Mutating an antibody Fv against a Campylobacter DUF448 protein

The site on this DUF448 domain-containing protein from Campylobacter poses a problem of mixed chemistry. Leucine, isoleucine, cysteine and phenylalanine lie among charged side chains, most of them basic. A binder must cover the nonpolar surface while leaving each polar group with a partner or with access to water.

Target sequence: MNKNNPIRTCVLCRLKFSQSALYRYRYNGKNLEYGKGKGRSFYLCGDCLKKDEKIVKKILDRHTKGANLDVSSLKEIFLDVKC

Starting Fv: VH: EVQLLESGGGLVQPGGSLRLSCAVSGITISNYYMNWVRQAPGKGLEWIGIITNAGYASYATWAKGRFTISRDNSKNTVYLQMNSLRAEDTAVYYCARSLGPNGGKFAFGLWGQGTLVTVSS VL: DIQMTQSPSSVSASVGDRVTITCQSSPSDSAYTVSWYQQKPGKAPKLLIYEASNLQSGVPSRFSGSGSGTDFTLTISSLQPEDFATYYCGGYNFDTGQYTFGGGTKVEIK

This is the structural model for those sequences.
């Protein structure tokens, strides 16, 4: 495995990807942020970011320990970065 | 027309190994996820695993460690390496393409005709 | 482990009948995406329905899918001669990354 582009798992679909092929998010206990920075990262593939919001929310709540994050915020960041 | 064609099946002794190929024509698979599914004679379907367009595979729990999925996008081909074969691995082996990039990655929209693997002494 | 419990295992029906096939997924506290497949003897499966209710391109509108959570249904509203086949559900568990097919339902002519 390449240490500069490690293999990560999409938290929604459980499939493996290189880190560069994933969208990297962080939750610092208050805010959802995109990209490198402080806090534990979680990774989503583009196909899963297009999925039904109910499924995305159910699984995401587990990874944020019930922080009740707004799935629309994830999708807005995704749309802004996609270009 | 689009075809998925499995090959490499046949008779193999228990403990043996076999490599299956799935050659795809009529479409390019480089942007698609590919799957292997098997069906024992007279039985139902059993998922083996999926490989992403970038070549990272995920497996059914029972297949992990014995079966390896790989792909060569330049040859438009997917492979299934099977090791330590057992009698219960006797089946028709299918490759299948997941639906396109806008969803349905766990819905198998295109299937090959299958290749028979028989594991027998 | 993950199971897709499909019922009935077979159904005997006449042309024009309404046929309903069900799948129940377990464990019940997981999230699933479910597809439905048709298979005729000696042939590969054919996708009918994906993501529970979406009709695959080229599949007749007499096929429909419904359900959510752990209970999923395939309905054939008016059975045609070409519909005598075996039907499988397939489900992916988003919590475990495992995909499982149901045991199949053979639809036979009465």
């Amino acid at each position: 495995m390449n240490k500069n582009n490690p293999i990560r798992t999409c938290v929604l679909c459980r499939l493996k990807f290189s880190q560069s092929a994933l969208y990297r998010y962080r939750y610092n206990g208050k805010n959802l942020e995109y990209g490198k920075g402080k806090g534990r990262s979680f990774y989503l593939c583009g196909d899963c970011l297009k999925k039904d919001e109910k499924i995305v929310k159910k699984i995401l709540d587990r990874h944020t320990k019930g922080a009740n994050l707004d799935v629309s915020s994830l999708k807005e960041i995704f749309l802004d970065v996609k270009c | 027309e689009v075809q998925l064609l499995e090959s490499g099946g046949g008779l193999v002794q228990p403990g043996g190994s076999l490599r299956l190929s799935c050659a795809v024509s009529g479409i390019t698979i480089s942007n698609y996820y590919m799957n292997w599914v098997r069906q024992a004679p007279g039985k139902g379907l059993e998922w083996i695993g999926i490989i992403t367009n970038a070549g990272y595979a995920s497996y059914a729990t029972w297949a992990k460690g014995r079966f390896t999925i790989s792909r060569d996008n330049s040859k438009n081909t997917v492979y299934l390496q099977m090791n330590s074969l057992r009698a219960e691995d006797t089946a028709v082996y299918y490759c299948a393409r997941s639906l396109g990039p806008n969803g349905g990655k766990f819905a198998f929209g295109l299937w090959g005709q299958g290749t028979l693997v028989t594991v027998s002494s | 482990d993950i199971q897709m419990t499909q019922s009935p295992s077979s159904v005997s029906a006449s042309v024009g009948d309404r046929v309903t096939i069900t799948c129940q997924s377990s464990p019940s506290d997981s999230a699933y995406t479910v597809s439905w497949y048709q298979q005729k003897p000696g042939k590969a499966p054919k996708l009918l329905i994906y993501e529970a209710s979406n009709l695959q391109s080229g599949v007749p509108s007499r096929f429909s899918g419904s359900g959510s959570g752990t209970d999923f249904t395939l309905t054939i509203s008016s059975l045609q001669p070409e519909d005598f086949a075996t039907y499988y559900c397939g489900g992916y568990n988003f919590d475990t990354g495992q995909y499982t097919f149901g045991g199949g339902t053979k639809v036979e002519i009465k």

Binder residues carry HC for the heavy chain or LC for the light chain, and all others belong to the target. Numbering is sequential along each chain. All structures and binding effects here come from computed models of the complex, and none is measured.

In the starting model, HC Y33, HC T52 and HC F106 gather around target L15, while HC Y56 lies against I7, K16 and F17. LC F94 covers L12, C13, I55 and I59, and LC Y92 hydrogen-bonds to the C13 backbone. Salt bridges join LC E51 to target K51 and LC D95 to target R62. Each step is compared with the parent, the best design so far.

Step 1. HC I50L is predicted to be strongly deleterious. The isoleucine, in CDR-H2, only grazes target L15, yet the leucine variant cannot be placed reliably on the target. So light a contact does not explain the result, although the β-branched side chain may support neighboring binder residues. The starting design remains the parent.

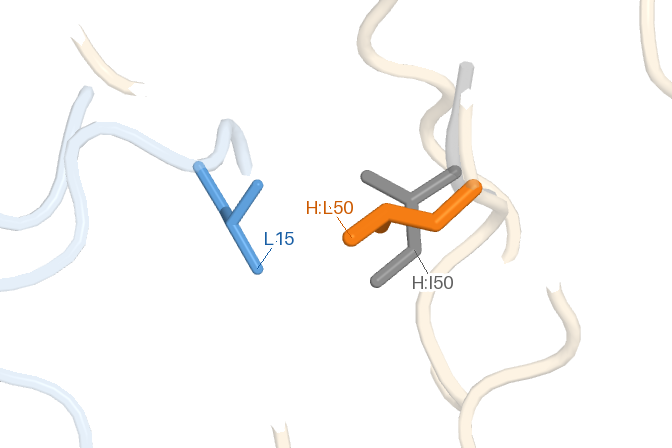
HC I50L is shown near target L15, with the old side chain gray, the new one orange and the target blue. The close-ups each come from a single predicted structure, whose polar contacts are dashed; the description keeps to bonds found in a majority of the models.

Step 2. HC A54E is predicted to be strongly beneficial. Alanine at this CDR-H2 position has no lasting contact, whereas glutamate hydrogen-bonds to both the backbone and the side chain of target S18. HC Y33 also gains packing against F17. A carboxylate can accept bonds from an amide and a hydroxyl together, which probably anchors this edge of the interface. The variant becomes the parent.

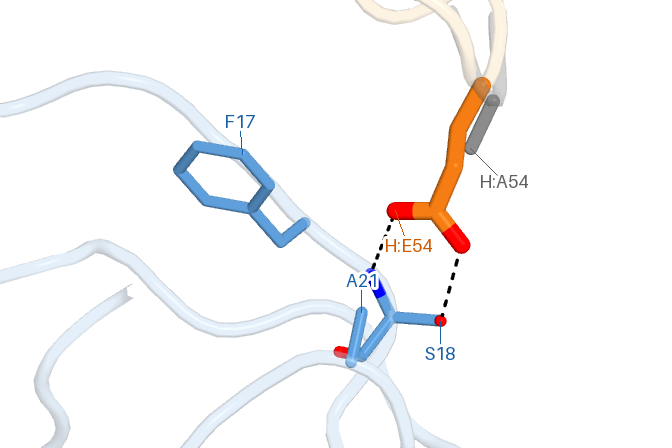
HC A54E is shown with target F17, S18 and A21.

Step 3. The mutation HC S98H is predicted to be damaging. Neither residue at this CDR-H3 position holds a target contact. Elsewhere, HC K105 leaves C13 and LC F94 gains packing on target K51, suggesting that the larger ring acts indirectly through loop shape. The parent is kept.

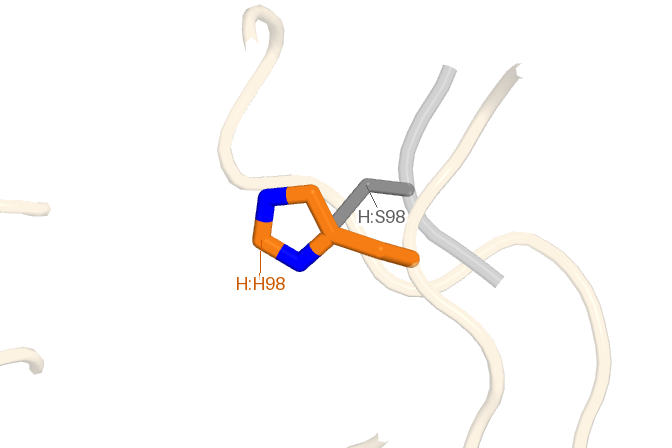
HC S98H is shown with no target residue close enough to draw.

Step 4. Combining HC Y33F/I50L with LC E51R is predicted to be severely damaging. In the parent, HC Y33 rests on L15 and F17, HC I50 now packs against L15, and LC E51 lightly touches target K51. The variant has no dependable binding pose and is dropped. HC I50L could suffice, given step 1, but the lost hydroxyl and the positive charge near a lysine may contribute.

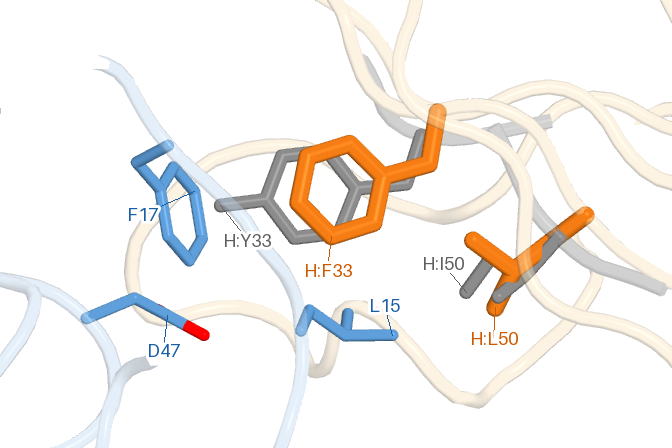
HC Y33F/I50L is shown with target L15, F17 and D47.

Step 5. For HC E54D/G103T with LC F94Y, the predicted effect is deleterious. HC D54 keeps the bond to the S18 backbone but loses the one to its side chain, plausibly because aspartate is shorter. HC T103 gains a backbone hydrogen bond to D47, LC Y94 preserves the packing on C13, I55 and I59, and LC A31 leaves K58. No single mutation can be blamed, and the parent stands.

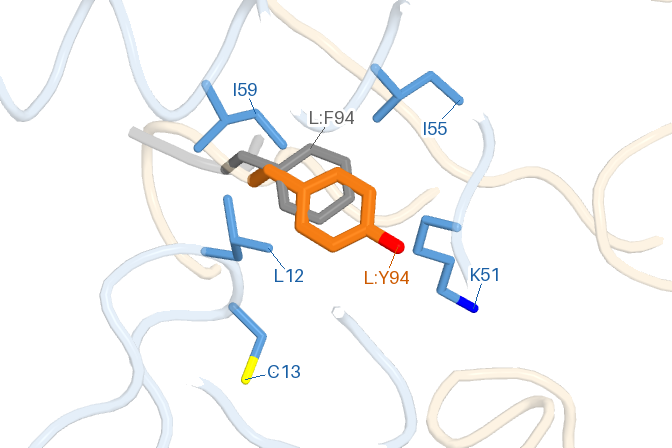
LC F94Y is shown among target L12, C13, K51, I55 and I59.

Step 6. HC S98H with LC Q98E is predicted to be deleterious. Neither position steadily touches the target, before or after. The backbones of HC G104 and LC D29 gain hydrogen bonds to target K51 and K58, respectively, but HC K105 leaves C13, LC A31 leaves K58 and LC F94 leaves I59. The lost packing may outweigh the new bonds. The pair is set aside.

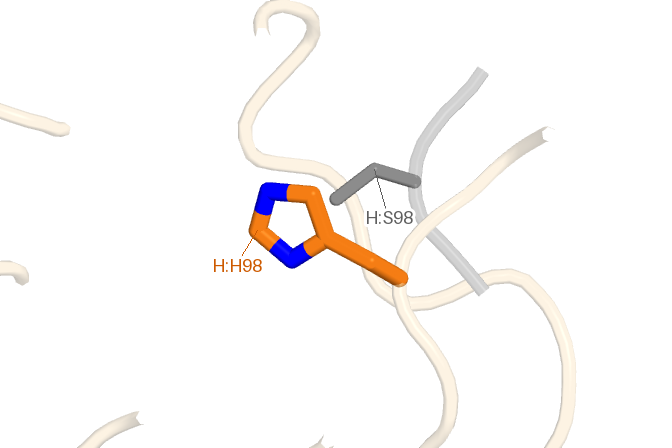
HC S98H is shown without target residues, none being near enough.

Step 7. HC Y33R/Y56A/F106L is predicted to be highly damaging. The three aromatic rings together cover target I7, C13, L15, K16 and F17, and without them no convincing complex emerges. Adding a charge and shrinking two side chains probably dismantles much of the nonpolar interface, though the separate costs are unknown. The parent is unchanged.

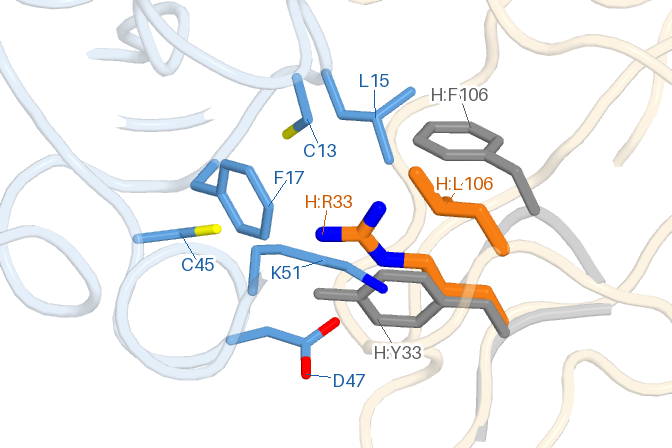
HC Y33R/F106L is laid onto the parent's pose near target C13, L15, F17 and D47.

Step 8. The prediction for HC Y33W/S58G is strongly deleterious. HC Y33 packs on L15 and F17 in the parent, and HC S58 skims R14 and L15. The variant's placement is uncertain, so it is discarded. The indole may be too bulky for the tyrosine's space, or glycine may loosen CDR-H2.

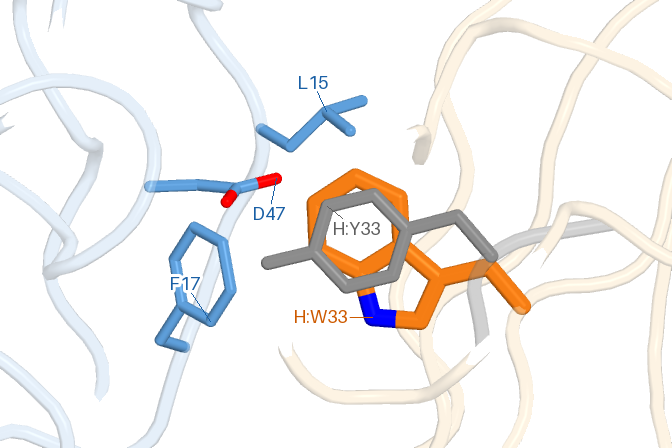
HC Y33W is shown with target L15, F17 and D47.

Step 9. LC S30T is predicted to be neutral. The backbone hydrogen bond from this CDR-L1 position to K58 fades to a light touch, and LC A31 also leaves K58, but the LC D29 backbone now bonds to that lysine. HC K105 gains packing on L15, and LC F94 a backbone bond to R14. Gains and losses appear to cancel, and the parent is retained.

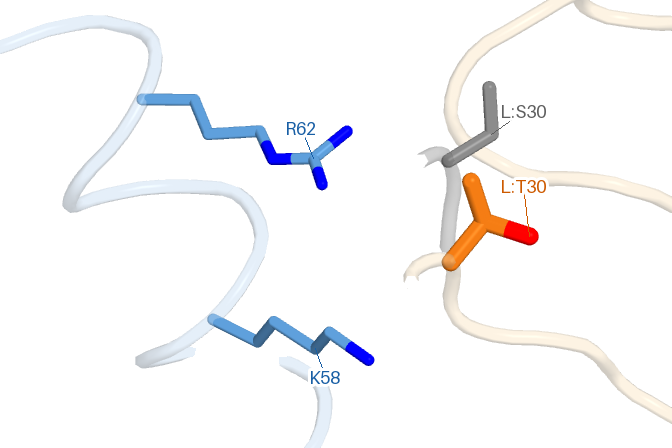
LC S30T is shown with target K58 and R62.

Step 10. HC I50L/N102L is predicted to be severely damaging. In the parent, HC I50 lies against L15 while HC N102 only brushes K50. The variant yields no trustworthy pose and is rejected. Every variant carrying HC I50L has behaved this way, which suggests that side-chain shape matters there even when size and hydrophobicity are conserved.

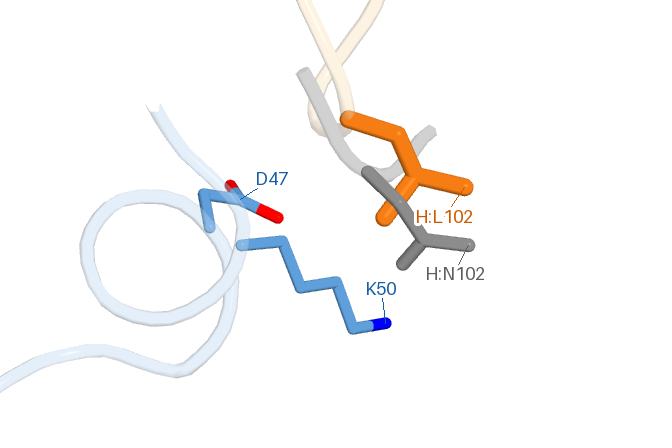
HC N102L is shown with target D47 and K50.

Step 11. Together, HC Y56H/S58E and LC E51R are predicted to be strongly deleterious. The model no longer settles on a binding mode, so only the old contacts offer clues. Histidine presents less nonpolar surface to I7, K16 and F17, glutamate brings a charge near L15 as well as R14, and arginine may repel target K51. Any of these could contribute, and the parent stays.

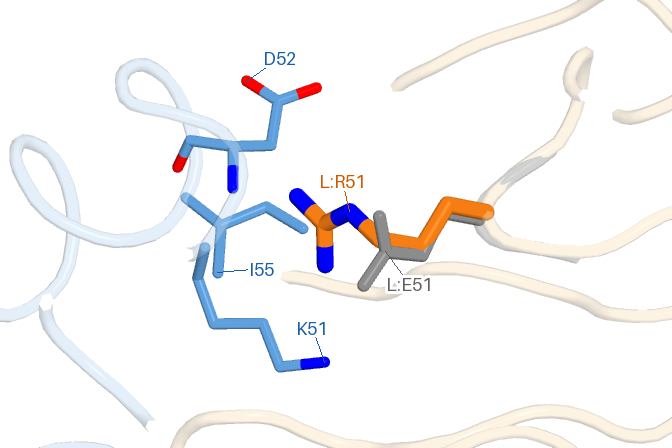
LC E51R is laid onto the parent's pose beside target K51, D52 and I55.

Step 12. HC E54I is predicted to be highly damaging. An isoleucine side chain can make neither of the glutamate's hydrogen bonds to S18, and the variant finds no reliable orientation. Read with step 2, this suggests that the position needs a hydrogen-bond acceptor and gains nothing from bulk alone. The glutamate is kept.

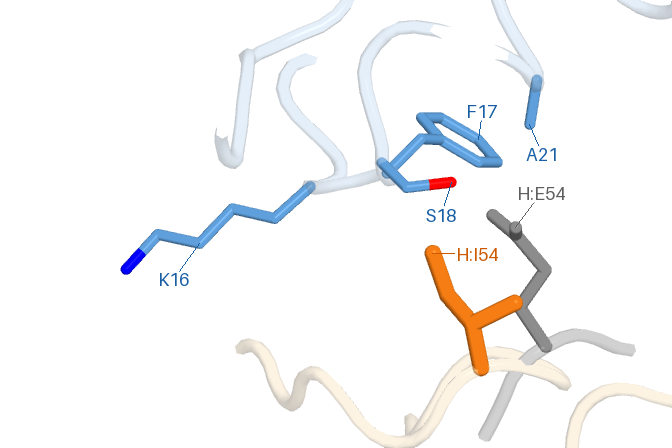
HC E54I is shown with target K16, F17, S18 and A21.

Step 13. For LC F94K, the predicted effect is strongly deleterious. The CDR-L3 phenylalanine covers C13, I55 and I59, whereas lysine gives no credible complex. Burying a positive charge on a nonpolar patch with basic neighbors is probably costly. The parent keeps its ring.

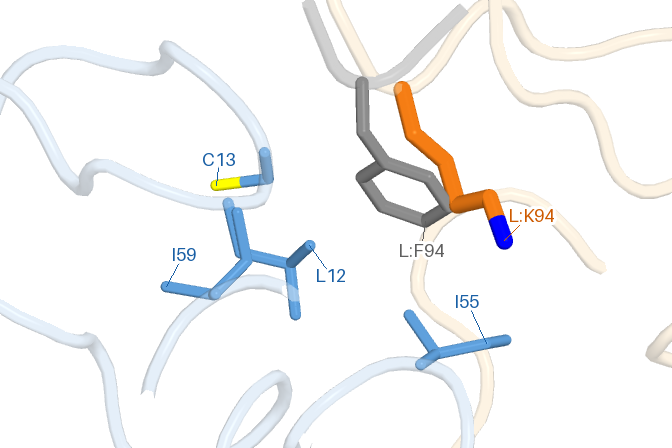
LC F94K is shown with target L12, C13, I55 and I59.

Step 14. HC N102S with LC Y92R/F94Y is predicted to be damaging. LC R92 keeps the bond to the C13 backbone and adds one to that of L12, but LC Y94 packs on L12 in place of C13, I55 and I59. HC S102 loses a faint contact with K50, HC F106 leaves C13, and LC S30 and LC A31 release K58. The added bond apparently cannot repay these losses, and the parent stands.

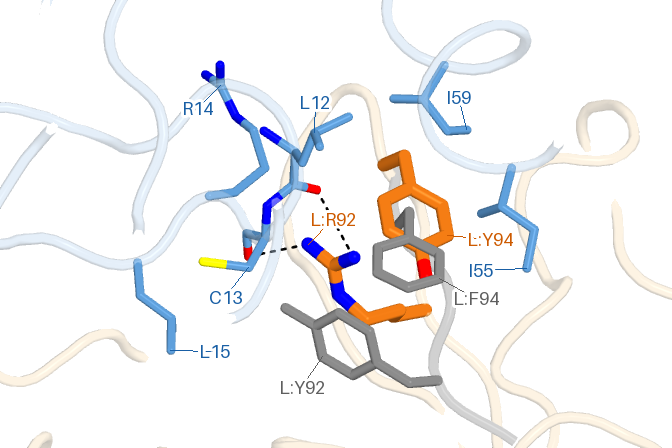
LC Y92R/F94Y is shown with target L12, C13, R14, L15, I55 and I59.

Step 15. HC G104Y/F106I is predicted to be severely deleterious. In the parent's CDR-H3, HC G104 just reaches target K51 and HC F106 lies on C13 and L15. The variant cannot be positioned with confidence and is dropped. Tyrosine may crowd a turn suited to glycine, or isoleucine may fail to replace the flat ring.

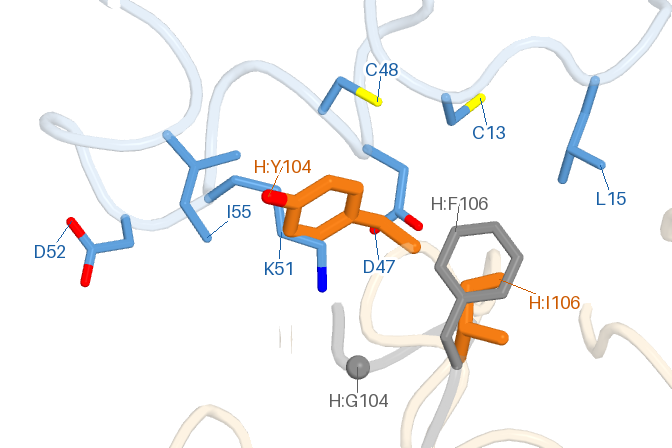
HC G104Y/F106I is laid onto the parent's pose near target C13, L15, D47 and K51.

Step 16. LC Y92W/T96S/Q98E is predicted to be advantageous. LC W92 preserves the hydrogen bond to the C13 backbone and adds packing on C13 and L15. LC S96, like the threonine, only grazes R14, and LC position 98 still has no steady contact. HC E54 gains packing on S18 and HC K105 on L15, although LC A31 leaves K58 and LC E51 approaches the like-charged D47. The indole, which combines a donor with a broad face, is a plausible cause but is not tested alone. All three mutations enter the parent.

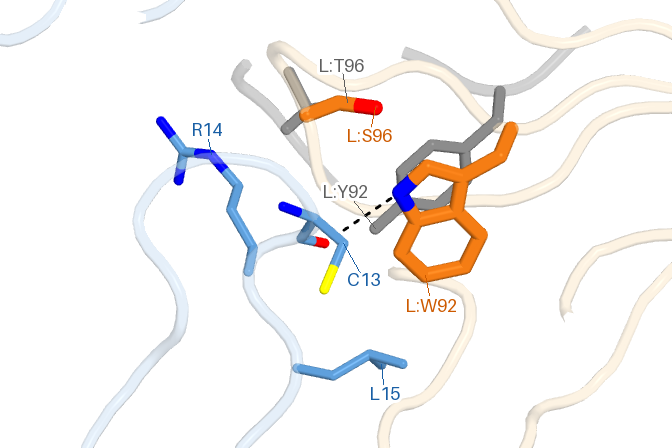
LC Y92W/T96S is shown with target C13, R14 and L15.

Step 17. HC S98H with LC A31I is predicted to be beneficial. Neither new side chain holds a target contact, and the packing of LC A31 on I59 is lost. Instead, LC Y32 gains packing on K58, HC I50 on L15, and the HC G104 backbone bonds to target K51, while HC K105 leaves C13, L15 and D47. The gain seems to come from loop rearrangement. Given steps 3 and 6, the effect of HC S98H may depend on its surroundings, or LC A31I may outweigh it. Both mutations are carried forward.

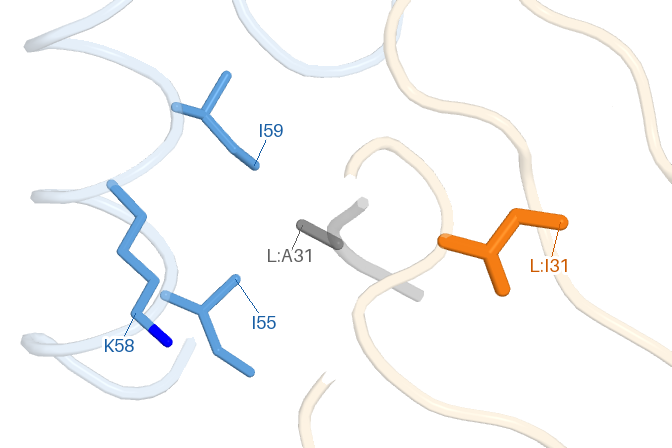
LC A31I is shown with target I55, K58 and I59.

The best design overall carries HC A54E/S98H and LC A31I/Y92W/T96S/Q98E. It is predicted to be a large improvement on the start, with moderate confidence in the modelled interface.

Final Fv: VH: EVQLLESGGGLVQPGGSLRLSCAVSGITISNYYMNWVRQAPGKGLEWIGIITNEGYASYATWAKGRFTISRDNSKNTVYLQMNSLRAEDTAVYYCARHLGPNGGKFAFGLWGQGTLVTVSS VL: DIQMTQSPSSVSASVGDRVTITCQSSPSDSIYTVSWYQQKPGKAPKLLIYEASNLQSGVPSRFSGSGSGTDFTLTISSLQPEDFATYYCGGWNFDSGEYTFGGGTKVEIK

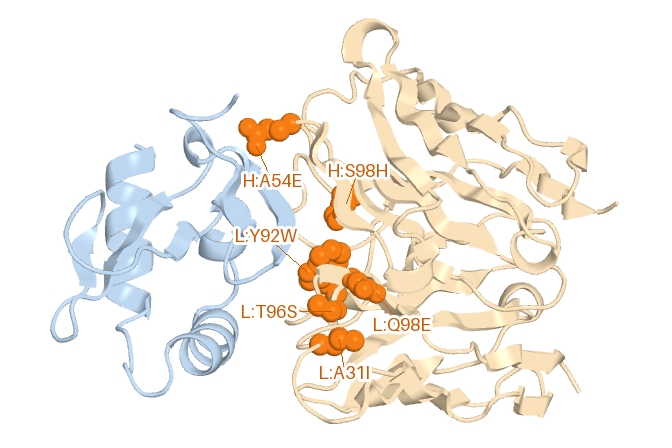
The final complex is shown with the target pale blue, the binder pale orange and the mutated side chains as orange spheres.

Against this target, the predictions favor aromatic cover for the nonpolar surface. HC Y33, HC F106 and LC W92 surround target L15, supported by the β-branched HC I50. HC Y56 covers I7, K16 and F17, while LC F94 and LC Y32 extend the packing toward I55, K58 and I59. The favored design also supplies well-placed polar partners: glutamate at HC 54 for S18, a donor at LC 92 for the C13 backbone, the CDR-H3 backbone for target D47 and K51, and the acidic LC D29 and LC D95 for R62.

The predictions argue against leucine at HC 50, a nonpolar residue at HC 54 and lysine at LC 94. They also disfavor replacing the heavy-chain aromatics or putting arginine at LC 51, although that evidence comes only from combined mutations.